Designing a nanobody against acylphosphatase

The target is acylphosphatase from Campylobacterota: MEWYRFIIHGRVQGVFYRKFVSQALMRKQIKGYIQNLPDDTVEVVVEIFDDDFDSVMKILKEGSPLSSIDEITYEIIDDAQFNTDGFEIRY

The starting nanobody, numbered sequentially, is: QVQLVESGGGSVQPGGSLRLSCVVSGYGFTINAMGWFRQVPGKGLEWVSGIFWDDGTTYYADSVKGRFTISQDNAKNTVYLQMNSLKPEDTAMYYCAASLRDPRTGKYQDYWGKGTQVTVSS

Computed backbone of the complex, before any changes:
């Protein structure tokens, strides 16, 4: 398992993006969090097996019905910065 | 303090109609988007419809297209859901949601109503 940090660019704030993505990730029992960043992007941090990467990326690209995704970047976090037993929305 | 209050739920026969309303009350925000979600006990929350507040662009789940219409009254901070040709599978608790923007900080927060029950049965 690795910690992945995704940054989602596009029309992703104010469109229920965090709600839709969190529901999809909770259904997969994935640990982590999602939050809006001050630069109008959304951050998603998850602890997943590499085999889960494509399914998570699909969820992030699908987003919410009102969202529009321009780009998703990611990195593996070598020092895990997890602080949750489940998936949470941070405000 | 922000509150969302739904109304207009009830019981109807298959093929009937209902109109839901949701009023946003409070101060210190602008409405960015509103929508309707629904939930059947023991199942996840399902998105039904949404509207962008500024230009009125509307979106619908495939299961309700052609039957449901979302609309807004900007003066009253109110969103409506006109539900026609109702089916038993539309039976659910319907929740109003709003994404509000604080104009001073630019931050968005989502708010939810307590829900209004819609029951479609013979």
């Amino acid at each position: 398992m690795e910690w992945y940090r995704f940054i989602i660019h596009g029309r992703v704030q104010g469109v229920f993006y965090r709600k839709f993505v969190s529901q999809a990730l909770m259904r997969k029992q994935i640990k982590g969090y999602i939050q809006n960043l001050p630069d109008d992007t959304v951050e998603v941090v998850v602890e997943i097996f590499d085999d889960d990467f494509d399914s998570v990326m699909k969820i992030l690209k699908e987003g919410s019905p009102l969202s529009s995704i321009d780009e998703i970047t990611y990195e593996i976090i070598d020092d895990a910065q997890f602080n949750t037993d489940g998936f949470e929305i941070r405000y | 303090q922000v509150q969302l209050v739904e109304s207009g739920g009830g019981s109807v026969q298959p093929g009937g109609s209902l109109r839901l309303s949701c009023v946003v009350s409070g101060y210190g925000f602008t409405i960015n988007a509103m929508g309707w979600f629904r939930q059947v006990p023991g199942k996840g929350l399902e998105w039904v419809s949404g509207i962008f507040w500024d230009d009125g662009t509307t979106y619908y789940a495939d299961s309700v297209k052609g039957r449901f219409t979302i609309s807004q009254d900007n003066a009253k901070n109110t969103v409506y859901l006109q539900m026609n040709s109702l089916k038993p599978e539309d039976t659910a608790m319907y929740y109003c949601a709003a994404s509000l923007r604080d104009p001073r900080t630019g931050k968005y927060q989502d708010y939810w109503g307590k829900g209004t029950q819609v029951t479609v049965s013979s």

All structures and binding outcomes here are predictions from modelled complexes, not measurements.

We begin with S99A in the binder's CDR3, where serine rests against target G14 and F16 and hydrogen-bonds to the G14 backbone. Is this substitution expected to raise or lower affinity?

Prediction: It raises affinity and becomes the current lead. Alanine loses the hydrogen bond but still touches both residues, suggesting that a small nonpolar group suits this spot.

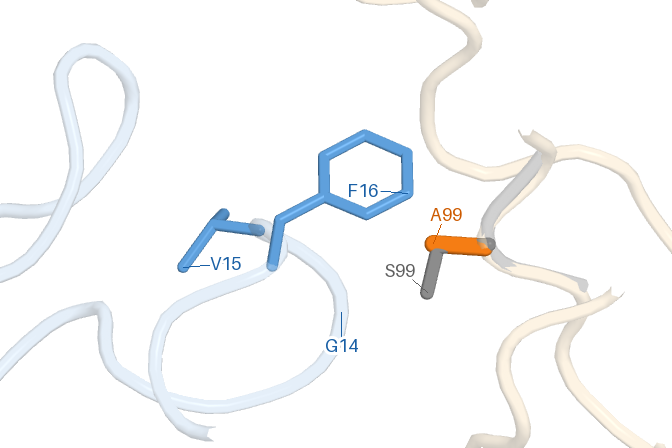
S99A beside target G14, V15 and F16, with the old side chain gray, the new one orange and target residues blue. The close-ups each come from a single predicted structure, whose polar contacts are dashed; the description keeps to bonds found in a majority of the models.

Now consider A33P, A97E, Y108F and D110E. A33 grazes target G14, F16 and L66, A97 and D110 contact F16, and Y108 meets Q13 and G14 while its backbone bonds to R18. Is modelled binding diminished?

Prediction: Yes, greatly. No reliable pose emerges, so contacts cannot tell us which substitution is responsible.

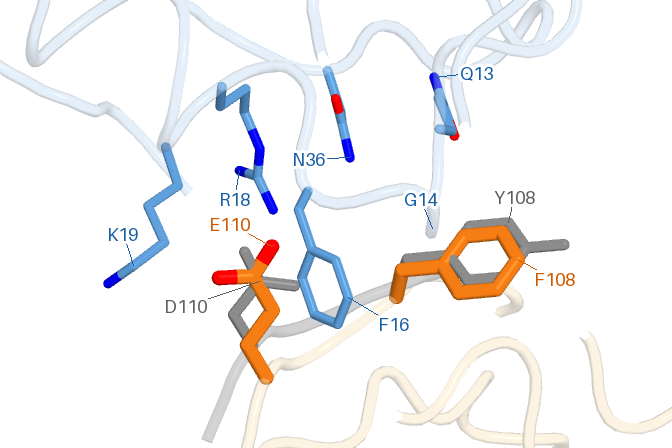
Y108F and D110E near target G14, F16 and R18.

Take N32I, A33P, A99L and Q109R. N32 hydrogen-bonds to the target's G14 backbone, A33 and A99 lie by G14 and F16, and Q109 touches Y91. Does this combination hurt predicted binding?

Prediction: Yes, badly, and the complex cannot be placed with confidence. Proline may distort CDR1, or leucine may crowd target F16.

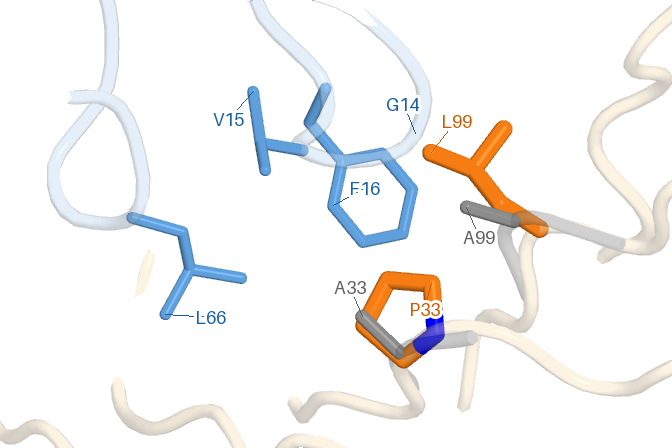
A99L and A33P near target G14, F16 and L66.

N32M, R101L and Y108E replace two neighbours of target G14 and an arginine with no steady contact. What happens to computed binding?

Prediction: It weakens. E108 adds a salt bridge to target R18 and hydrogen bonds to G14 and N36, but M32 only leans on G14, and binder L45 loses its backbone bond to Q23. The new polar contacts may not repay the cost of shedding water.

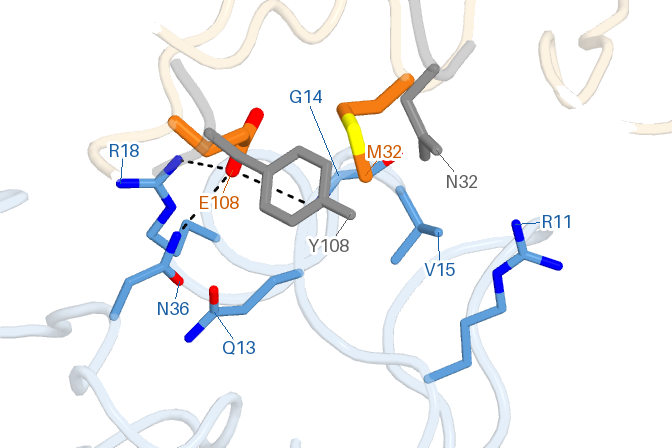
Y108E and N32M near target G14, R18 and N36.

G50T adds a side chain in CDR2, where glycine just brushes target L66. Should we expect a better binder than the current lead?

Prediction: No, a far poorer one. T50 and binder W47 gain contact with target L66, and binder F37 with F16. Despite those gains, threonine probably crowds a space that suits glycine.

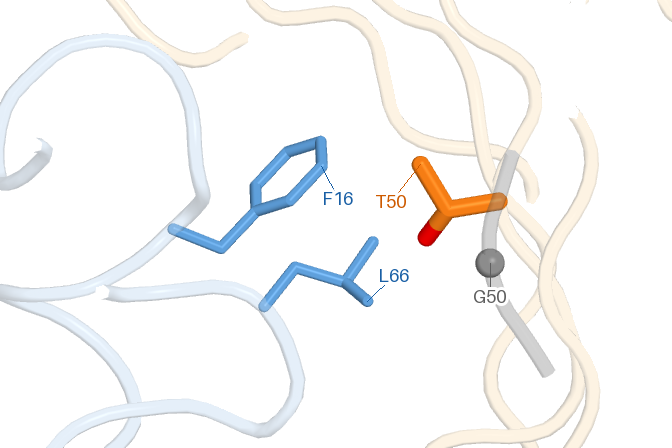
G50T beside target F16 and L66.

Next come A33S, F52G, A99S and Q109N. F52 lies against target R11, V15 and L66, both alanines sit near G14, and Q109 meets Y91. Is affinity expected to rise or fall?

Prediction: Neither, so the current lead stays. S33 hydrogen-bonds to the target's G14 backbone, while G52 and N109 keep only faint contact. Gains and losses may cancel.

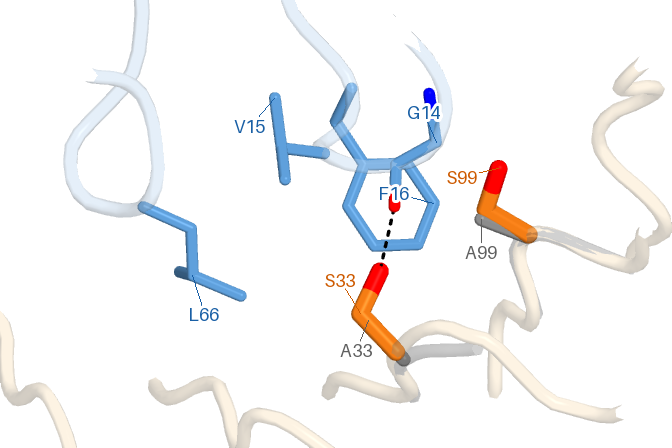
A99S and A33S near target G14, V15 and F16.

A33M alone lengthens the CDR1 residue that skims target G14, F16 and L66. Is predicted binding diminished in this design?

Prediction: Yes, sharply. Methionine presses against target V15, F16 and L66, and binder F52 loses L66. The site seems too tight for a long side chain.

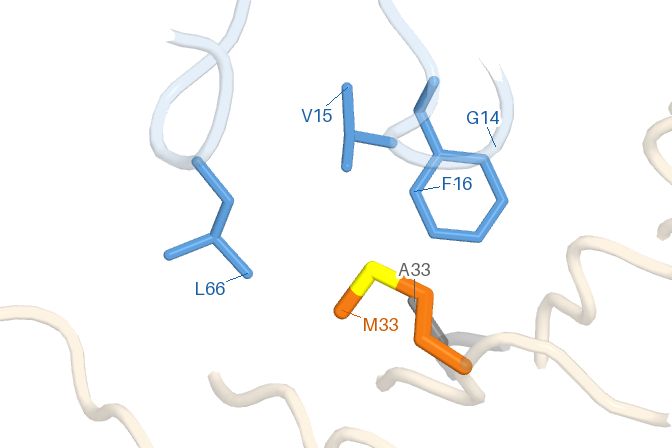
A33M among target G14, V15, F16 and L66.

Try N32L, F52R, A98V and Y108F. N32 and Y108 engage target G14, F52 covers R11, V15 and L66, and A98 hardly reaches F16. Do these substitutions hurt modelled binding?

Prediction: Yes, severely. R52 bonds to the target's L66 backbone but brings positive charge close to R11, and hydrogen bonds to G14 and R18 disappear. Repulsion and lost bonds could both contribute.

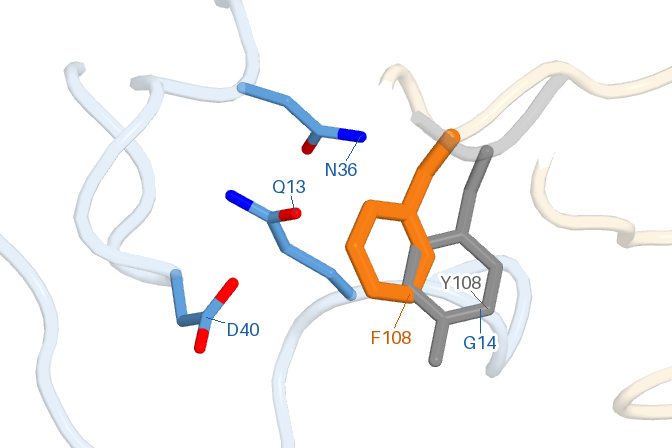
Y108F near target Q13, G14, N36 and D40.

Suppose we choose A33S, T58A, A99S and Q109N. The alanines border target G14 and F16, Q109 touches Y91, and T58 has no lasting contact. What happens to predicted binding?

Prediction: It is roughly unchanged, and the design is not kept. S33 again bonds to the target's G14 backbone, perhaps offsetting the return of serine at 99.

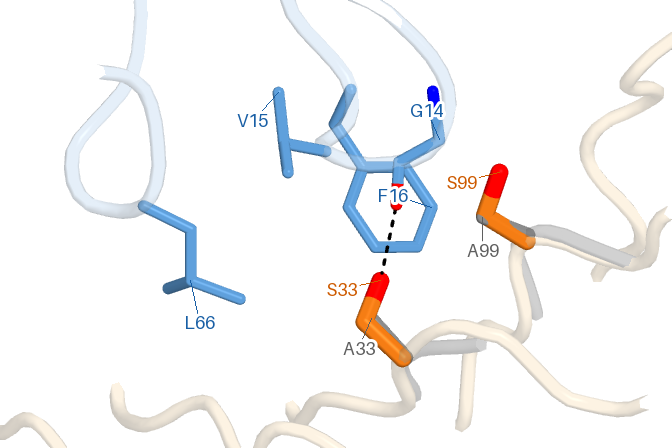
A99S and A33S beside target G14, F16 and L66.

I51L, F52L and D55S all fall in CDR2. I51 grazes target L66, F52 contacts R11, V15 and L66, and D55 has no steady partner. Is this expected to outdo the current lead?

Prediction: Yes, and it takes over. L52 keeps target R11 and L66 but releases V15, while L51 and S55 add nothing. Contacts with target Q23 and Y91 also lapse, leaving the gain unexplained.

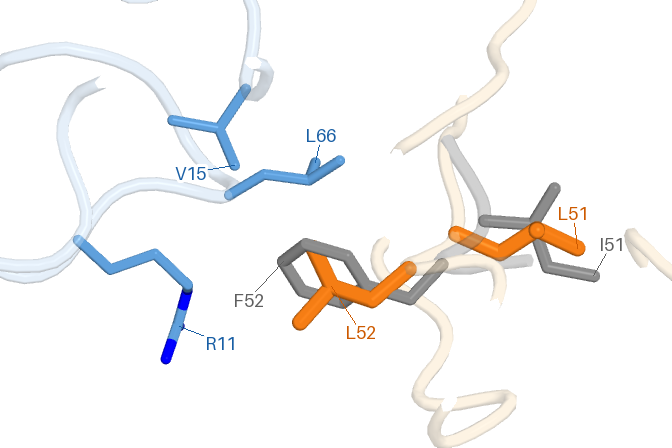
F52L and I51L near target R11, V15 and L66.

Consider N32R, G35D, G50S and A97V. N32 bonds to target G14, A97 rests on F16, and G35 and G50 lightly touch F16 and L66 respectively. Would these enhance or reduce computed affinity?

Prediction: They reduce it greatly, leaving no trustworthy pose. Every replacement is larger, so crowding is plausible.

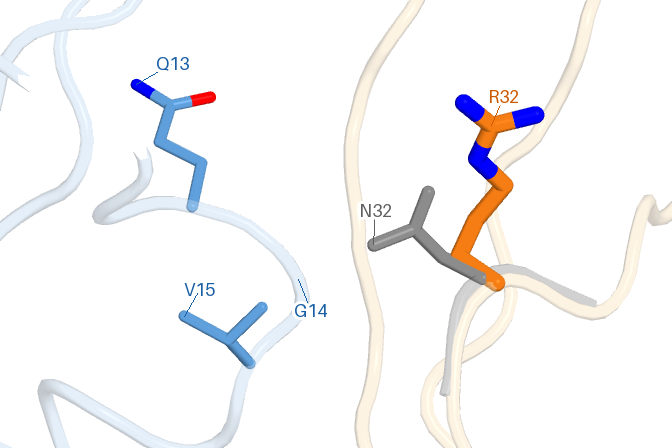
N32R, laid onto the earlier pose, near target Q13, G14 and V15.

Now take N32S, A33S, L51V and Y108V. N32, A33 and Y108 surround target G14, Y108 also reaches Q13 and R18, and L51 skims L66. Is modelled binding diminished?

Prediction: No, it is enhanced, making this the current lead. S33 supplies the G14 backbone bond in place of N32. S32 and V108 sit against G14, and V108 retains the backbone bond to R18. Smaller residues may fit this target loop better, though none can be credited individually.

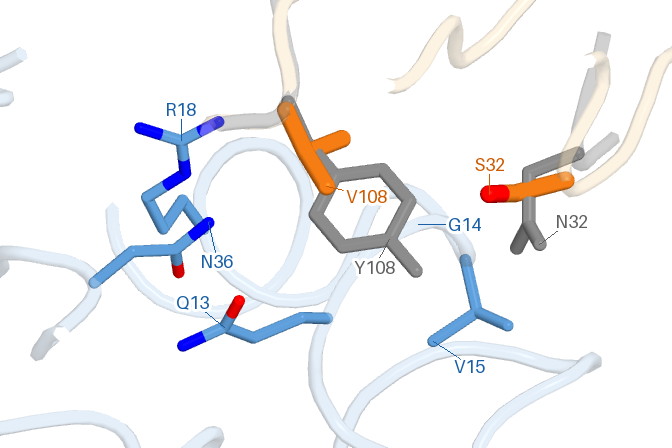
Y108V and N32S near target Q13, G14 and R18.

L52Q puts an amide where leucine contacts target R11 and L66. Does it hurt predicted binding?

Prediction: Yes. Glutamine keeps both contacts and adds a hydrogen bond to the L66 backbone, but partly burying a polar group may cost more than that bond returns.

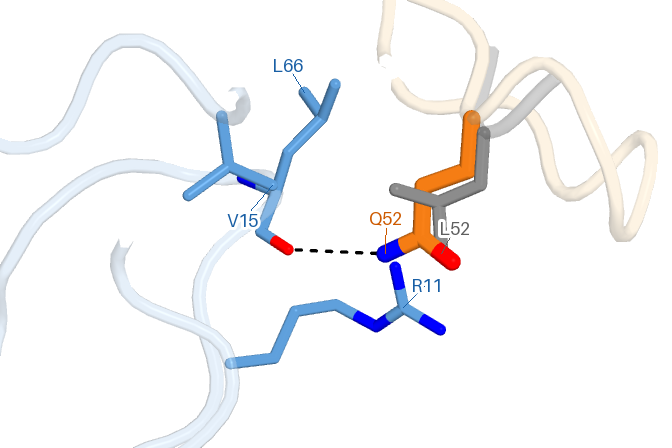
L52Q beside target R11, V15 and L66.

Turn to Y59W, A99Y, V108R and D110M. Y59 touches target L66, A99 and V108 meet G14, and A99 and D110 flank F16. What happens to computed binding?

Prediction: It becomes much weaker, with no dependable pose. Tyrosine may overfill position 99, and arginine may repel target R18.

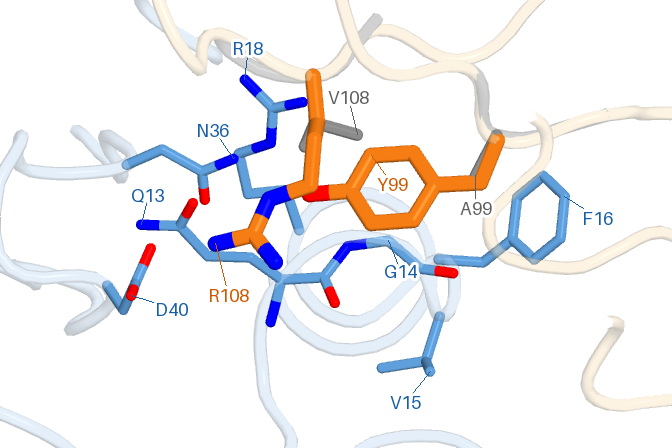
A99Y and V108R, laid onto the earlier pose, near target G14, F16 and R18.

S33K, L52F and Y59F replace the serine bonded to target G14 and two residues resting on L66. Do we expect this design to beat the current lead?

Prediction: No, it is far poorer, and its placement is uncertain. Lysine is a reasonable suspect, since methionine there fares badly and earlier leads tolerate F52.

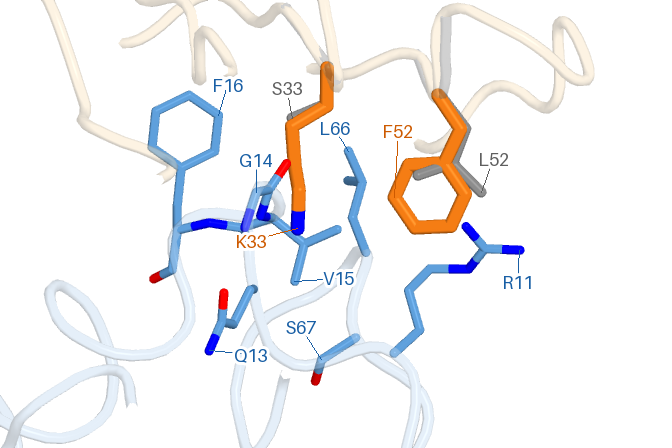
S33K and L52F, laid onto the earlier pose, near target R11, G14 and L66.

S32L, S33W, A97V and D110V alter two serines at target G14 and two residues against F16. Is affinity expected to go up or down?

Prediction: Far down. Without a credible pose we have no contacts to read, though tryptophan is probably too bulky for position 33.

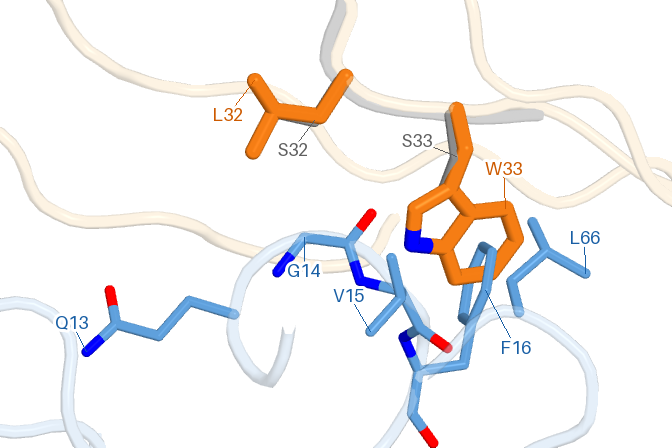
S33W and S32L, laid onto the earlier pose, near target G14, F16 and L66.

The best design overall carries N32S, A33S, I51V, F52L, D55S, S99A and Y108V. Its interface is confidently modelled, and it is predicted to bind far better than the starting nanobody.

Its sequence is: QVQLVESGGGSVQPGGSLRLSCVVSGYGFTISSMGWFRQVPGKGLEWVSGVLWDSGTTYYADSVKGRFTISQDNAKNTVYLQMNSLKPEDTAMYYCAAALRDPRTGKVQDYWGKGTQVTVSS

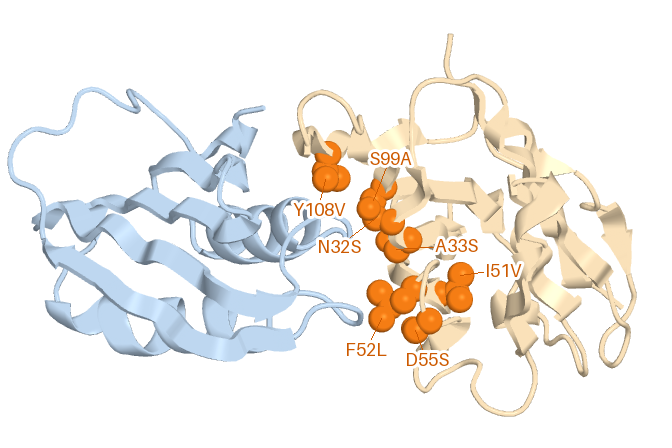
The whole final complex, with the target pale blue, the binder pale orange and side chains that differ from the start as orange spheres.

What, then, does this target want? Around its G14 to F16 loop, the predictions favor compact binder residues: serine at 32, serine at 33 bonding to the G14 backbone, alanine at 97 and 99, and valine at 108, whose backbone bonds to R18. Of the retained substitutions, only S99A is tested alone.

Against target R11 and L66, the predictions favor leucine at 52 over polar glutamine. The binder's aromatic residues remain, with F37 and W47 on target F20, W47 and Y59 on L66, and W112 on K19. Binder D110 lies against F16, and R101 forms a salt bridge with target D40.

The predictions argue against added bulk at binder positions 33 and 50 and, less certainly, against large residues at 97 or 99 and positive charge near target R11 or R18. Extra contacts alone do not ensure better predicted binding, and fit appears to matter more.